The target, an LXG domain-containing protein from Cohnella, poses a problem of mixed chemistry. Its largely helical site sets nonpolar side chains among glutamates, arginines and a lysine. A binder has to cover the greasy surface without burying a charge that has no partner.

Target sequence: MEMVDRGQFIECLYREVGDMLSRAKQTYLTDSETLQKLDMVYGGVETIKHRFPSSEAWWEQAAAGLEEIRIRLVTMSENRLYTS

The binder is an antibody Fv, starting from these chains: VH: DVQLQESGPSLVKPSQTLSLTCSVTGDPFFSLLWSWIRKFPGNRLEYMGFVSNDGLTHYNPSLKSRISITRDTSKNQYYLDLNSVTTEDTATYYCANQALTYWGQGTLVTVSA VL: DIVLTQSPATLSVTPGNSVSLSCRASQSVSNYLHWYQQKSHESPRLLIKYASFLESGIPSRFSGSGSGTDFTLSINSVETEDFGMYFCQQSTRSLFTFGGGTKLEIK

Computed backbone of the complex, before any changes:
């Protein structure tokens, strides 16, 4: 049984989070300051991914950054359901 | 490297407010969300909630009427307030980053008359 | 809430033997399932992220598998320092939940 390659997983997570962030920007127009901060973190992950694609420490940081964005966006979506 | 440390009283009386501080040193590049977790006697872990650096909070619904998580980003400190405690709130309390990769050492809080 | 059910509750093993610990989710958590070790008087330590990715510094005798609802943590050739509690945790939603834990103890 072959485990999924770490790089392939991070690429999938990167795309998933990017799609979520794009949808959030279109959905939560009044939260532009928050979304701008998330976009900056996302760009930092993209830079690390591009320059150091297979470093053990960098992949862990990239995954951590993407997960932080993902959970923040999930929480925004969950909170909006209760307030709209 | 990131280090987290919980501080606060180890003994709280029923009906009082449990107040803890998480002090963070080091700065993980991507940390945006700071969590509180507790472990009860009997080894059950409960996620309590988080606060983001920009003030967004999320609380476990079972605690929502009693919990407040706040921050002072200028001090790199994050705070837990749990109101109206009972003996069932006796636990070891941990702070952690959102990914739960960095944990404090934990602080045992006993709620007893 | 997503309920994570760990089995067995206690696992007795002689050092050198291999073991597998189970975590089952009440609904799909995709690959957002993580494994922690907690020894007495210590904080939880992340072992495996996203079902199968071993954290830096964790011995290669630890491995994880599964996706969706059924997950397994395996320890090849258990060593004496491996005894303690093991928890699974899911991060698919903002409310994280943990399994009830498996205690790994010496036989």
């Amino acid at each position: 049984m072959e485990m999924v390659d770490r790089g392939q997983f991070i690429e999938c997570l990167y795309r998933e989070v990017g799609d979520m962030l794009s949808r959030a920007k279109q959905t939560y127009l009044t939260d532009s300051e928050t979304l701008q901060k998330l976009d900056m973190v996302y760009g930092g992950v993209e830079t690390i991914k591009h320059r150091f694609p297979s470093s053990e420490a960098w992949w862990e940081q990239a995954a951590a950054g993407l997960e932080e964005i993902r959970i923040r966006l999930v929480t925004m979506s969950e909170n909006r359901l209760y307030t709209s | 490297d990131v280090q987290l440390q919980e501080s606060g009283p180890s003994l709280v009386k029923p009906s009082q407010t449990l107040s803890l501080t998480c002090s963070v040193t080091g700065d993980p590049f991507f940390s945006l969300l700071w969590s509180w977790i507790r472990k009860f006697p009997g080894n059950r872990l409960e996620y309590m909630g988080f606060v983001s650096n920009d003030g967004l909070t999320h609380y476990n619904p079972s605690l929502k009427s009693r919990i407040s998580i706040t921050r002072d980003t200028s001090k790199n400190q994050y705070y837990l307030d749990l109101n109206s405690v009972t003996t069932e709130d006796t636990a070891t309390y941990y702070c952690a980053n959102q990914a739960l990769t960095y944990w404090g050492q934990g602080t045992l809080v006993t709620v007893s008359a | 809430d997503i309920v994570l059910t760990q089995s067995p509750a206690t696992l007795s093993v002689t050092p050198g033997n291999s073991v597998s610990l189970s975590c089952r989710a009440s609904q799909s958590v995709s690959n957002y399932l993580h494994w922690y070790q907690q020894k007495s008087h210590e904080s939880p330590r992340l072992l495996i992220k996203y079902a199968s990715f071993l954290e830096s510094g964790i011995p290669s005798r630890f491995s994880g598998s599964g996706s969706g609802t059924d997950f397994t943590l395996s320890i090849n050739s258990v060593e004496t320092e491996d005894f303690g509690m093991y928890f699974c945790q899911q991060s698919t939603r903002s409310l994280f939940t943990f399994g009830g834990g498996t205690k790994l103890e010496i036989k």

Heavy-chain residues carry the prefix H:, light-chain residues L:, and target residues none. Numbering runs sequentially along each chain and follows no antibody scheme. All structures and binding effects here are predicted by computation, not measured. Each candidate is made from the incumbent, the best design so far, and compared with it.

What's the likely effect of H:F30->S, H:D54->T and H:L56->D?

Prediction: Likely no real change. Serine gives up the CDR-H1 phenylalanine's contacts with V41, G44, V45, I48, Q61 and G65. In CDR-H2, H:T54 rests against K37, losing the aspartate's hydrogen bond to T34 and salt bridge to R72, but H:D56 takes over the bridge. The contacts don't explain why losing the ring costs so little. The starting design stays the incumbent.

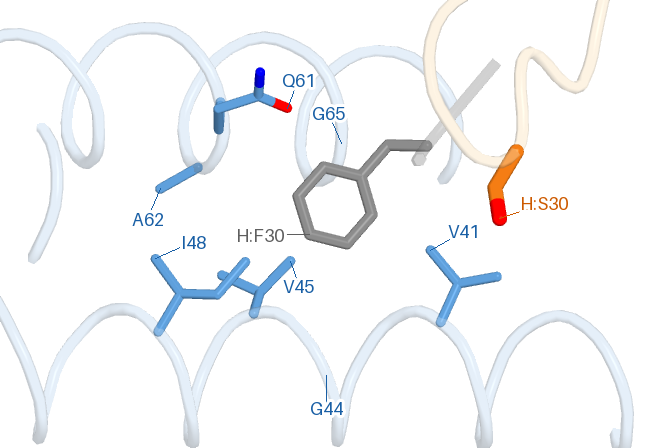
H:F30->S near V41, V45, I48 and Q61, with the old side chain gray, the new one orange and target residues blue. Dashes in these pictures mark polar contacts in a single prediction; the text goes by what most predictions agree on, which may be fewer bonds.

How does predicted affinity change with H:L33->R, H:D54->S and H:L56->Y?

Prediction: It falls. H:R33 keeps the leucine's contact with I71 but loses R72 and the backbone hydrogen bond to E68. H:S54 leaves the target, while H:Y56 lies against R72 as leucine did. Adding a positive charge near R72 while removing its acidic partner may be the trouble.

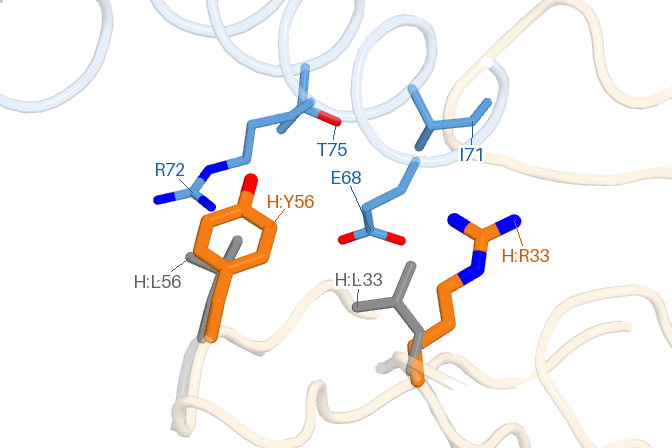
H:L33->R and H:L56->Y near E68, I71, R72 and T75, with the old binder overlaid on the new pose.

With H:F30->V, H:T57->S and L:F53->D, is binding stronger or weaker?

Prediction: Weaker. H:V30 loses the ring's contacts, and H:S57 loses a faint one with N79. In CDR-L2, aspartate abandons D5, R6 and F9, and hydrogen bonds to R6, E60 and E68 disappear elsewhere. Since an earlier candidate tolerates losing H:F30, suspicion falls on the acid placed beside F9 and D5.

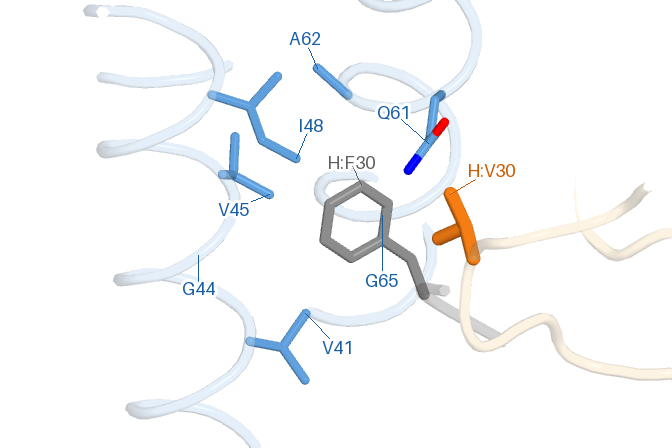
H:F30->V near V41, V45, I48 and Q61.

Suppose someone swaps in H:F29->Y and H:F50->L. Is that an upgrade for binding?

Prediction: No, more of a wash. H:Y29 reaches I48, where phenylalanine only grazes G44, but H:L50 loosens the contact with T75. Hydrogen bonds to N79 appear and one to E60 goes. Gains and losses may cancel, and neither substitution is kept.

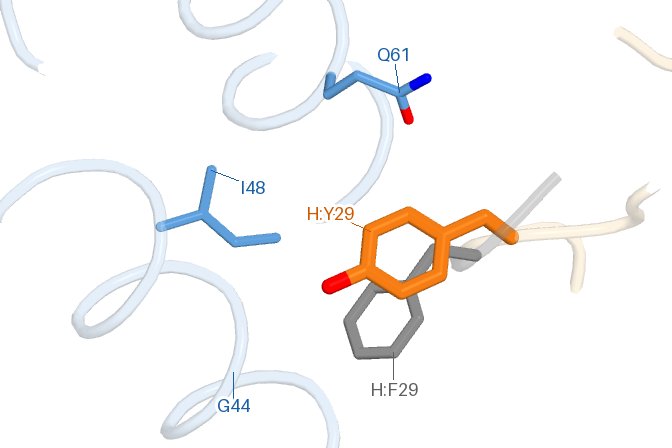
H:F29->Y near G44, I48 and Q61.

What's the likely effect of H:F29->S, H:D54->T and H:L56->T?

Prediction: Likely a loss in binding. H:S29 is out of contact, and neighboring H:F30 slips off V41 and V45. Both threonines only brush R72. Unlike the earlier H:T54 candidate, this one has no replacement aspartate to pair with that arginine, which may contribute.

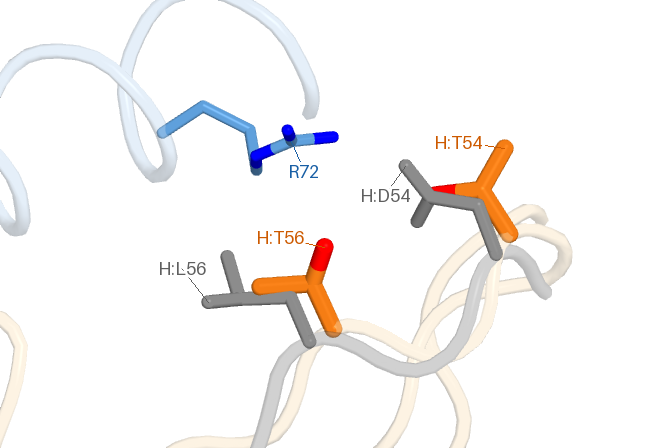
H:D54->T and H:L56->T near R72, with the old binder overlaid on the new pose.

What happens to predicted affinity with L:F53->L and L:S94->A?

Prediction: It holds steady. L:L53 drops D5 and R6 but still covers F9. In CDR-L3, alanine loses the serine's side-chain hydrogen bond to E78, keeping the backbone bond and the contact with T75. Neither the ring nor the hydroxyl seems essential. The incumbent stands.

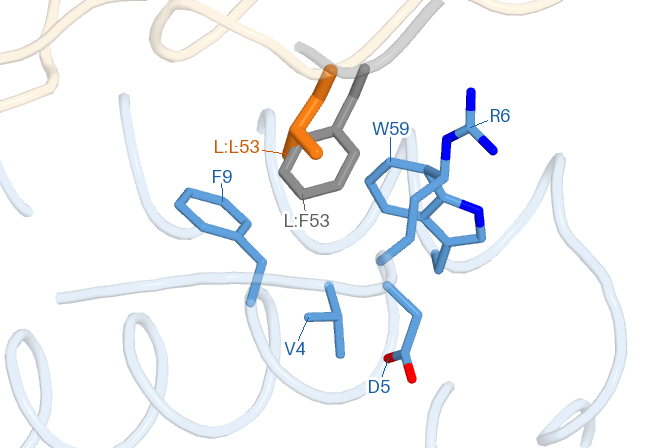
L:F53->L near D5, R6 and F9.

Which word fits binding after H:L32->M, H:D54->H and L:S56->Y: stronger or weaker?

Prediction: Weaker, by a wide margin. H:M32 touches E68 but loses both V41 and the backbone hydrogen bond to E68. Histidine forfeits the aspartate's bonds to T34 and R72, and L:Y56 lets go of E60. Anchors fail in several loops together, so no single substitution can be blamed.

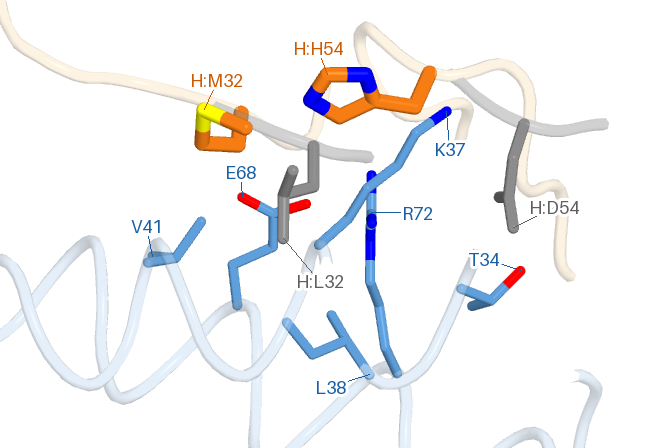
H:L32->M and H:D54->H near T34, V41, E68 and R72.

Would swapping in H:S31->K and L:S56->N be an upgrade?

Prediction: No, binding is about even. Lysine might seem a natural partner for E68, but it only skims that residue, as serine does, and forms no salt bridge. L:N56 preserves a hydrogen bond to E60. Little changes at the interface, and neither substitution is retained.

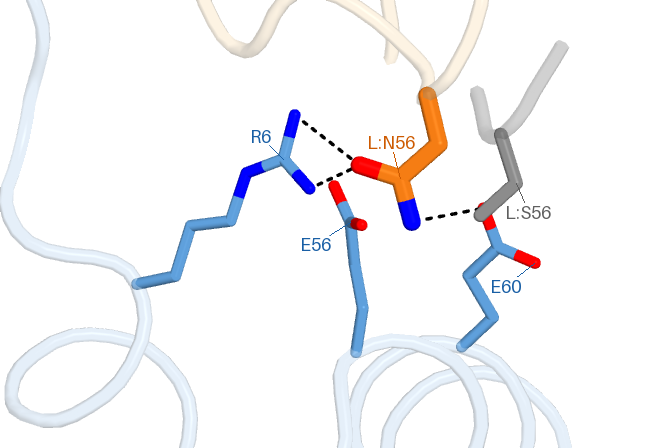
L:S56->N near R6, E56 and E60.

What's the likely effect of H:L32->F and L:F53->I?

Prediction: Likely a gain in binding. Where leucine lies against V41 alone, H:F32 spans L38, V41, E68 and I69, keeping its backbone bond to E68. L:I53 holds F9 and trades D5 and R6 for V4. In CDR-H3, H:N97 and H:Q98 gain hydrogen bonds to E68, although H:D54 loses its bridge to R72. Fuller coverage of nonpolar surface by the ring is a plausible cause, though it is not tested alone. This candidate becomes the incumbent.

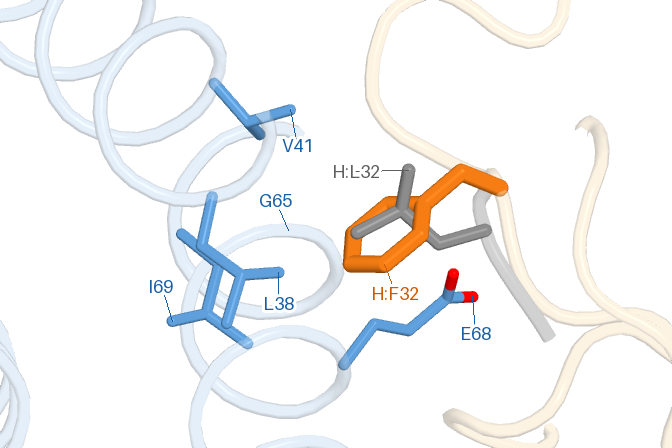
H:L32->F near L38, V41, E68 and I69.

How does predicted affinity respond to H:A99->L and L:E55->A?

Prediction: It falls. L:A55 removes a negative charge close to E60, which ought to help. However, H:L99 reaches only A64 and E67, as alanine does, while H:F32 loses L38 and I69. The extra bulk in CDR-H3 may shift the heavy chain out of place.

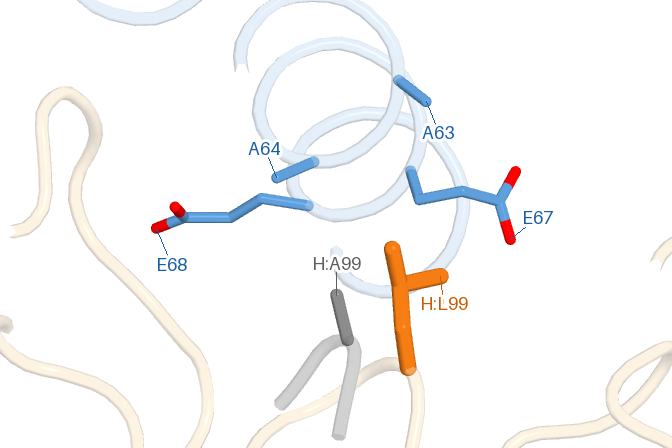
H:A99->L near A64, E67 and E68.

Do H:F32->L, H:H58->N and L:T92->L make binding stronger or weaker?

Prediction: Weaker. H:N58 still meets T75, and L:L92 stays at the fringe of R70 and V74. Restoring H:L32 keeps the backbone bond to E68 but surrenders the ring's nonpolar contacts, and the CDR-H3 bonds to E68 vanish. The bridge from H:D54 to R72 returns without rescuing the candidate. This strengthens the case for H:F32.

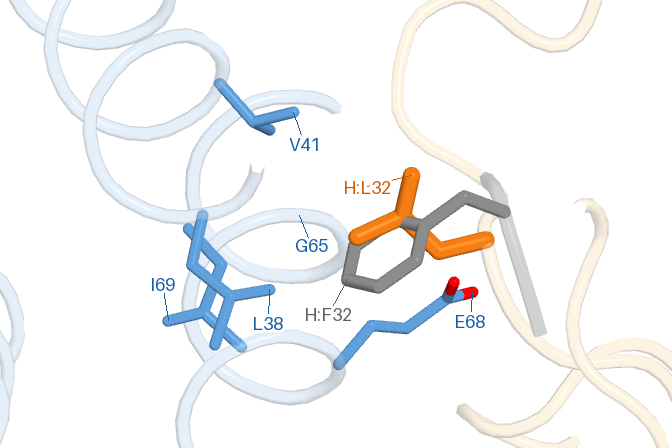
H:F32->L near L38, V41, E68 and I69.

Suppose H:D54->E and H:N97->P go in. Is that an upgrade?

Prediction: No, a downgrade. The incumbent's H:D54 pairs with K37, whereas the longer glutamate leans on K37 and pairs with R72. Proline loses the asparagine's hydrogen bond to E68 and restricts the backbone. With a salt bridge preserved, proline is the likelier culprit.

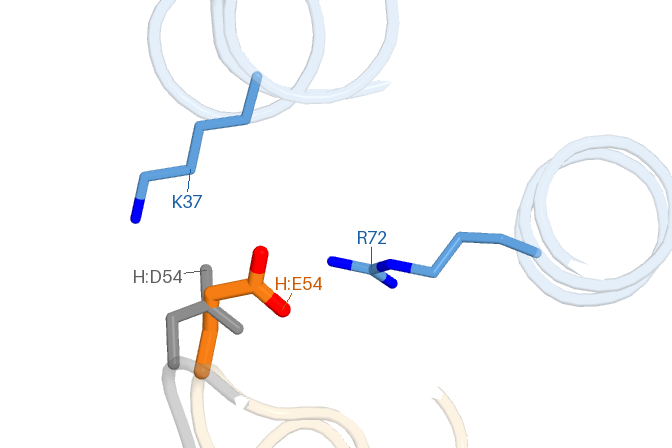
H:D54->E near K37 and R72.

What's the likely effect of H:L56->Y, L:S56->V and L:T92->L?

Prediction: Likely a gain in binding. H:Y56 extends leucine's contact with R72 to T75 and M76. L:V56 exchanges hydrogen bonds to E56 and E60 for close contact with R6, E56 and E60, whose side chains have nonpolar stems. L:L92 remains peripheral. Broader packing may explain the gain, but H:Y56 and L:L92 each also appear in a weaker candidate, so context matters. All three substitutions enter the new incumbent.

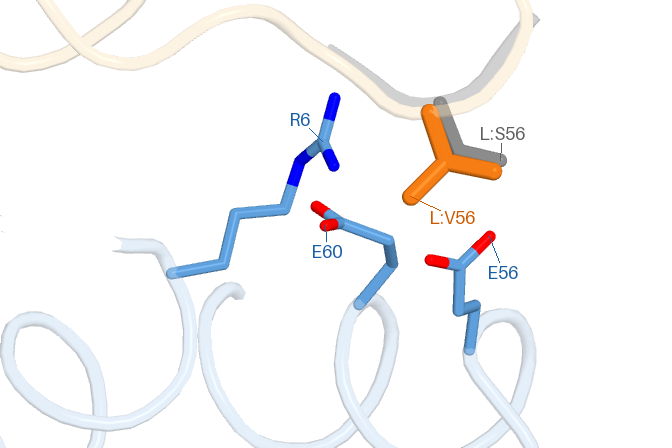
L:S56->V near R6, E56 and E60.

What do H:D54->N and L:S91->Y do to predicted affinity?

Prediction: It falls sharply. Neutral asparagine cannot keep the salt bridge to K37. In CDR-L3, tyrosine presses against E67 and retains the backbone bond to R70, but loses the serine's side-chain hydrogen bonds to both. A bulky ring probably fits poorly between these charges, though either substitution could contribute.

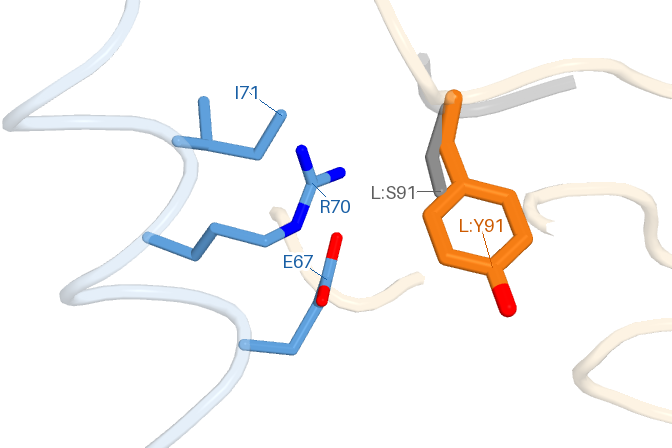
L:S91->Y near E67, R70 and I71.

Is binding stronger or weaker with L:Y50->E and L:S94->T?

Prediction: Much weaker. L:T94 keeps the serine's bonds to E78 and adds contact with V74, so it looks harmless. L:Y50 lies across F9, L13 and E67 and hydrogen-bonds to E67. Glutamate retains only F9 and brings its charge close to E67, so repulsion and lost packing probably drive the drop.

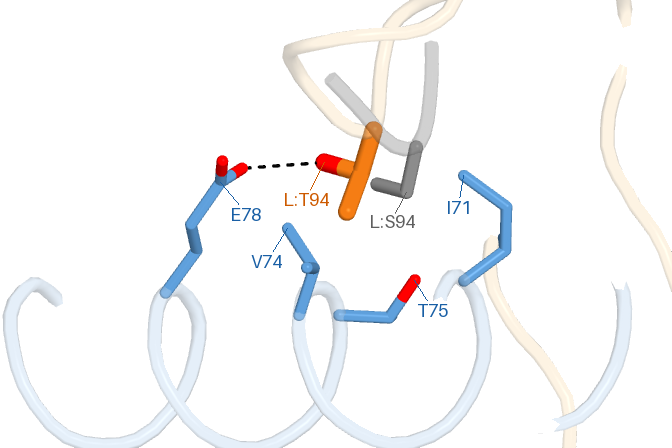
L:S94->T near V74, T75 and E78.

If someone swaps in H:F30->M, H:S31->H and L:I53->M, is that an upgrade?

Prediction: No, a downgrade. H:M30 covers much of the ring's patch, gaining V41 but losing Q61 and A62. H:H31 keeps a hydrogen bond to E68, and L:M53 adds R6 to F9. H:Q98 loses its backbone bond to E68, but the contacts offer no clear explanation.

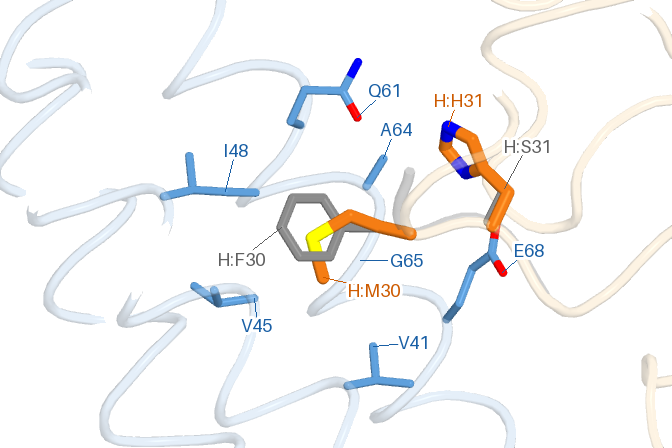
H:F30->M and H:S31->H near V45, I48, Q61 and E68.

What's the likely effect of H:F30->R, H:S31->V and H:F50->Y?

Prediction: Likely a large loss in binding. Arginine makes no lasting contact with the mostly nonpolar patch around V45 and I48, and valine cannot replace the serine's hydrogen bond to E68. H:Y50 adds a hydrogen bond to T75, apparently too little to offset the damage in CDR-H1.

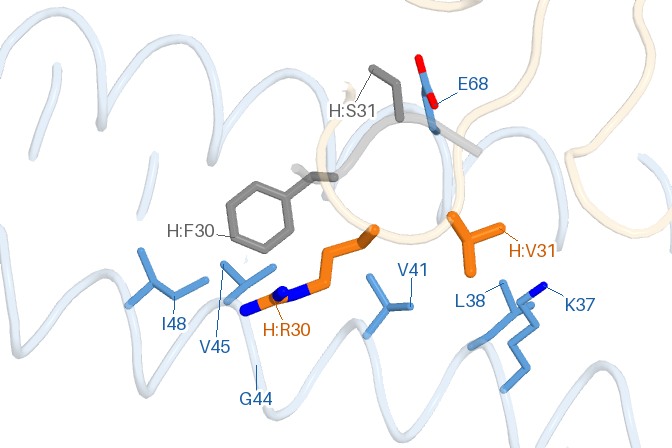
H:F30->R and H:S31->V near V45, I48 and E68.

How does predicted affinity change with H:P28->L and L:F96->L?

Prediction: It rises. H:L28 grazes Q61, where proline makes no contact, and neighboring H:D27 gains a backbone hydrogen bond to Q61. L:L96 has less contact with I71 than phenylalanine does, and H:Q98 loses its backbone bond to E68. Removing proline may let CDR-H1 settle against the target, though the substitutions are not tested separately. Both are kept.

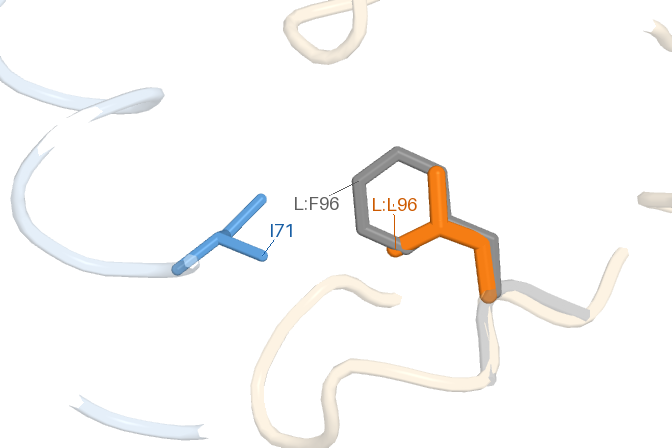
L:F96->L near I71.

That candidate is the best overall, with a confidently modelled interface and far better predicted binding than the start. It carries H:P28->L, H:L32->F, H:L56->Y, L:F53->I, L:S56->V, L:T92->L and L:F96->L.

Final sequences: VH: DVQLQESGPSLVKPSQTLSLTCSVTGDLFFSFLWSWIRKFPGNRLEYMGFVSNDGYTHYNPSLKSRISITRDTSKNQYYLDLNSVTTEDTATYYCANQALTYWGQGTLVTVSA VL: DIVLTQSPATLSVTPGNSVSLSCRASQSVSNYLHWYQQKSHESPRLLIKYASILEVGIPSRFSGSGSGTDFTLSINSVETEDFGMYFCQQSLRSLLTFGGGTKLEIK

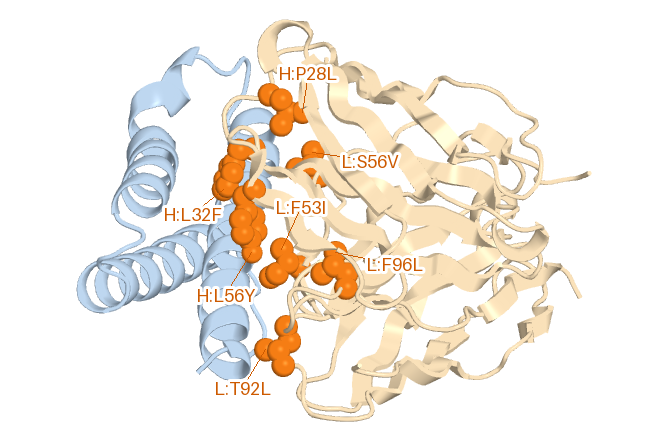
The final complex, with the target pale blue, the binder pale orange and side chains that differ from the start as orange spheres.

So what does this target want from a binder? The predictions favor aromatic rings over its nonpolar patches: H:F32 on L38, V41 and I69, and L:Y50 on F9 and L13, with a hydrogen bond to E67. H:F30 covers V45 and I48, and every replacement in the improved designs accompanies a loss, although one early candidate does without it. The best design also has an aliphatic L:I53 against F9, a compact L:V56 against E56 and W59, and H:Y56 along R72.

For the charged residues, the predictions favor an acid in CDR-H2 near K37 or R72, a small polar L:S91 bonding to E67 and R70, and hydrogen bonds to E68 from H:S31 and the backbone of H:F32 and H:L33. Position L:94 seems more forgiving, provided its backbone still meets E78.

They disfavor acids at L:50 and L:53, arginine at H:30 and H:33, bulk at L:91 and H:99, and proline at H:97. Each of these appears only alongside other substitutions, so the warnings are inferences from the modelled contacts.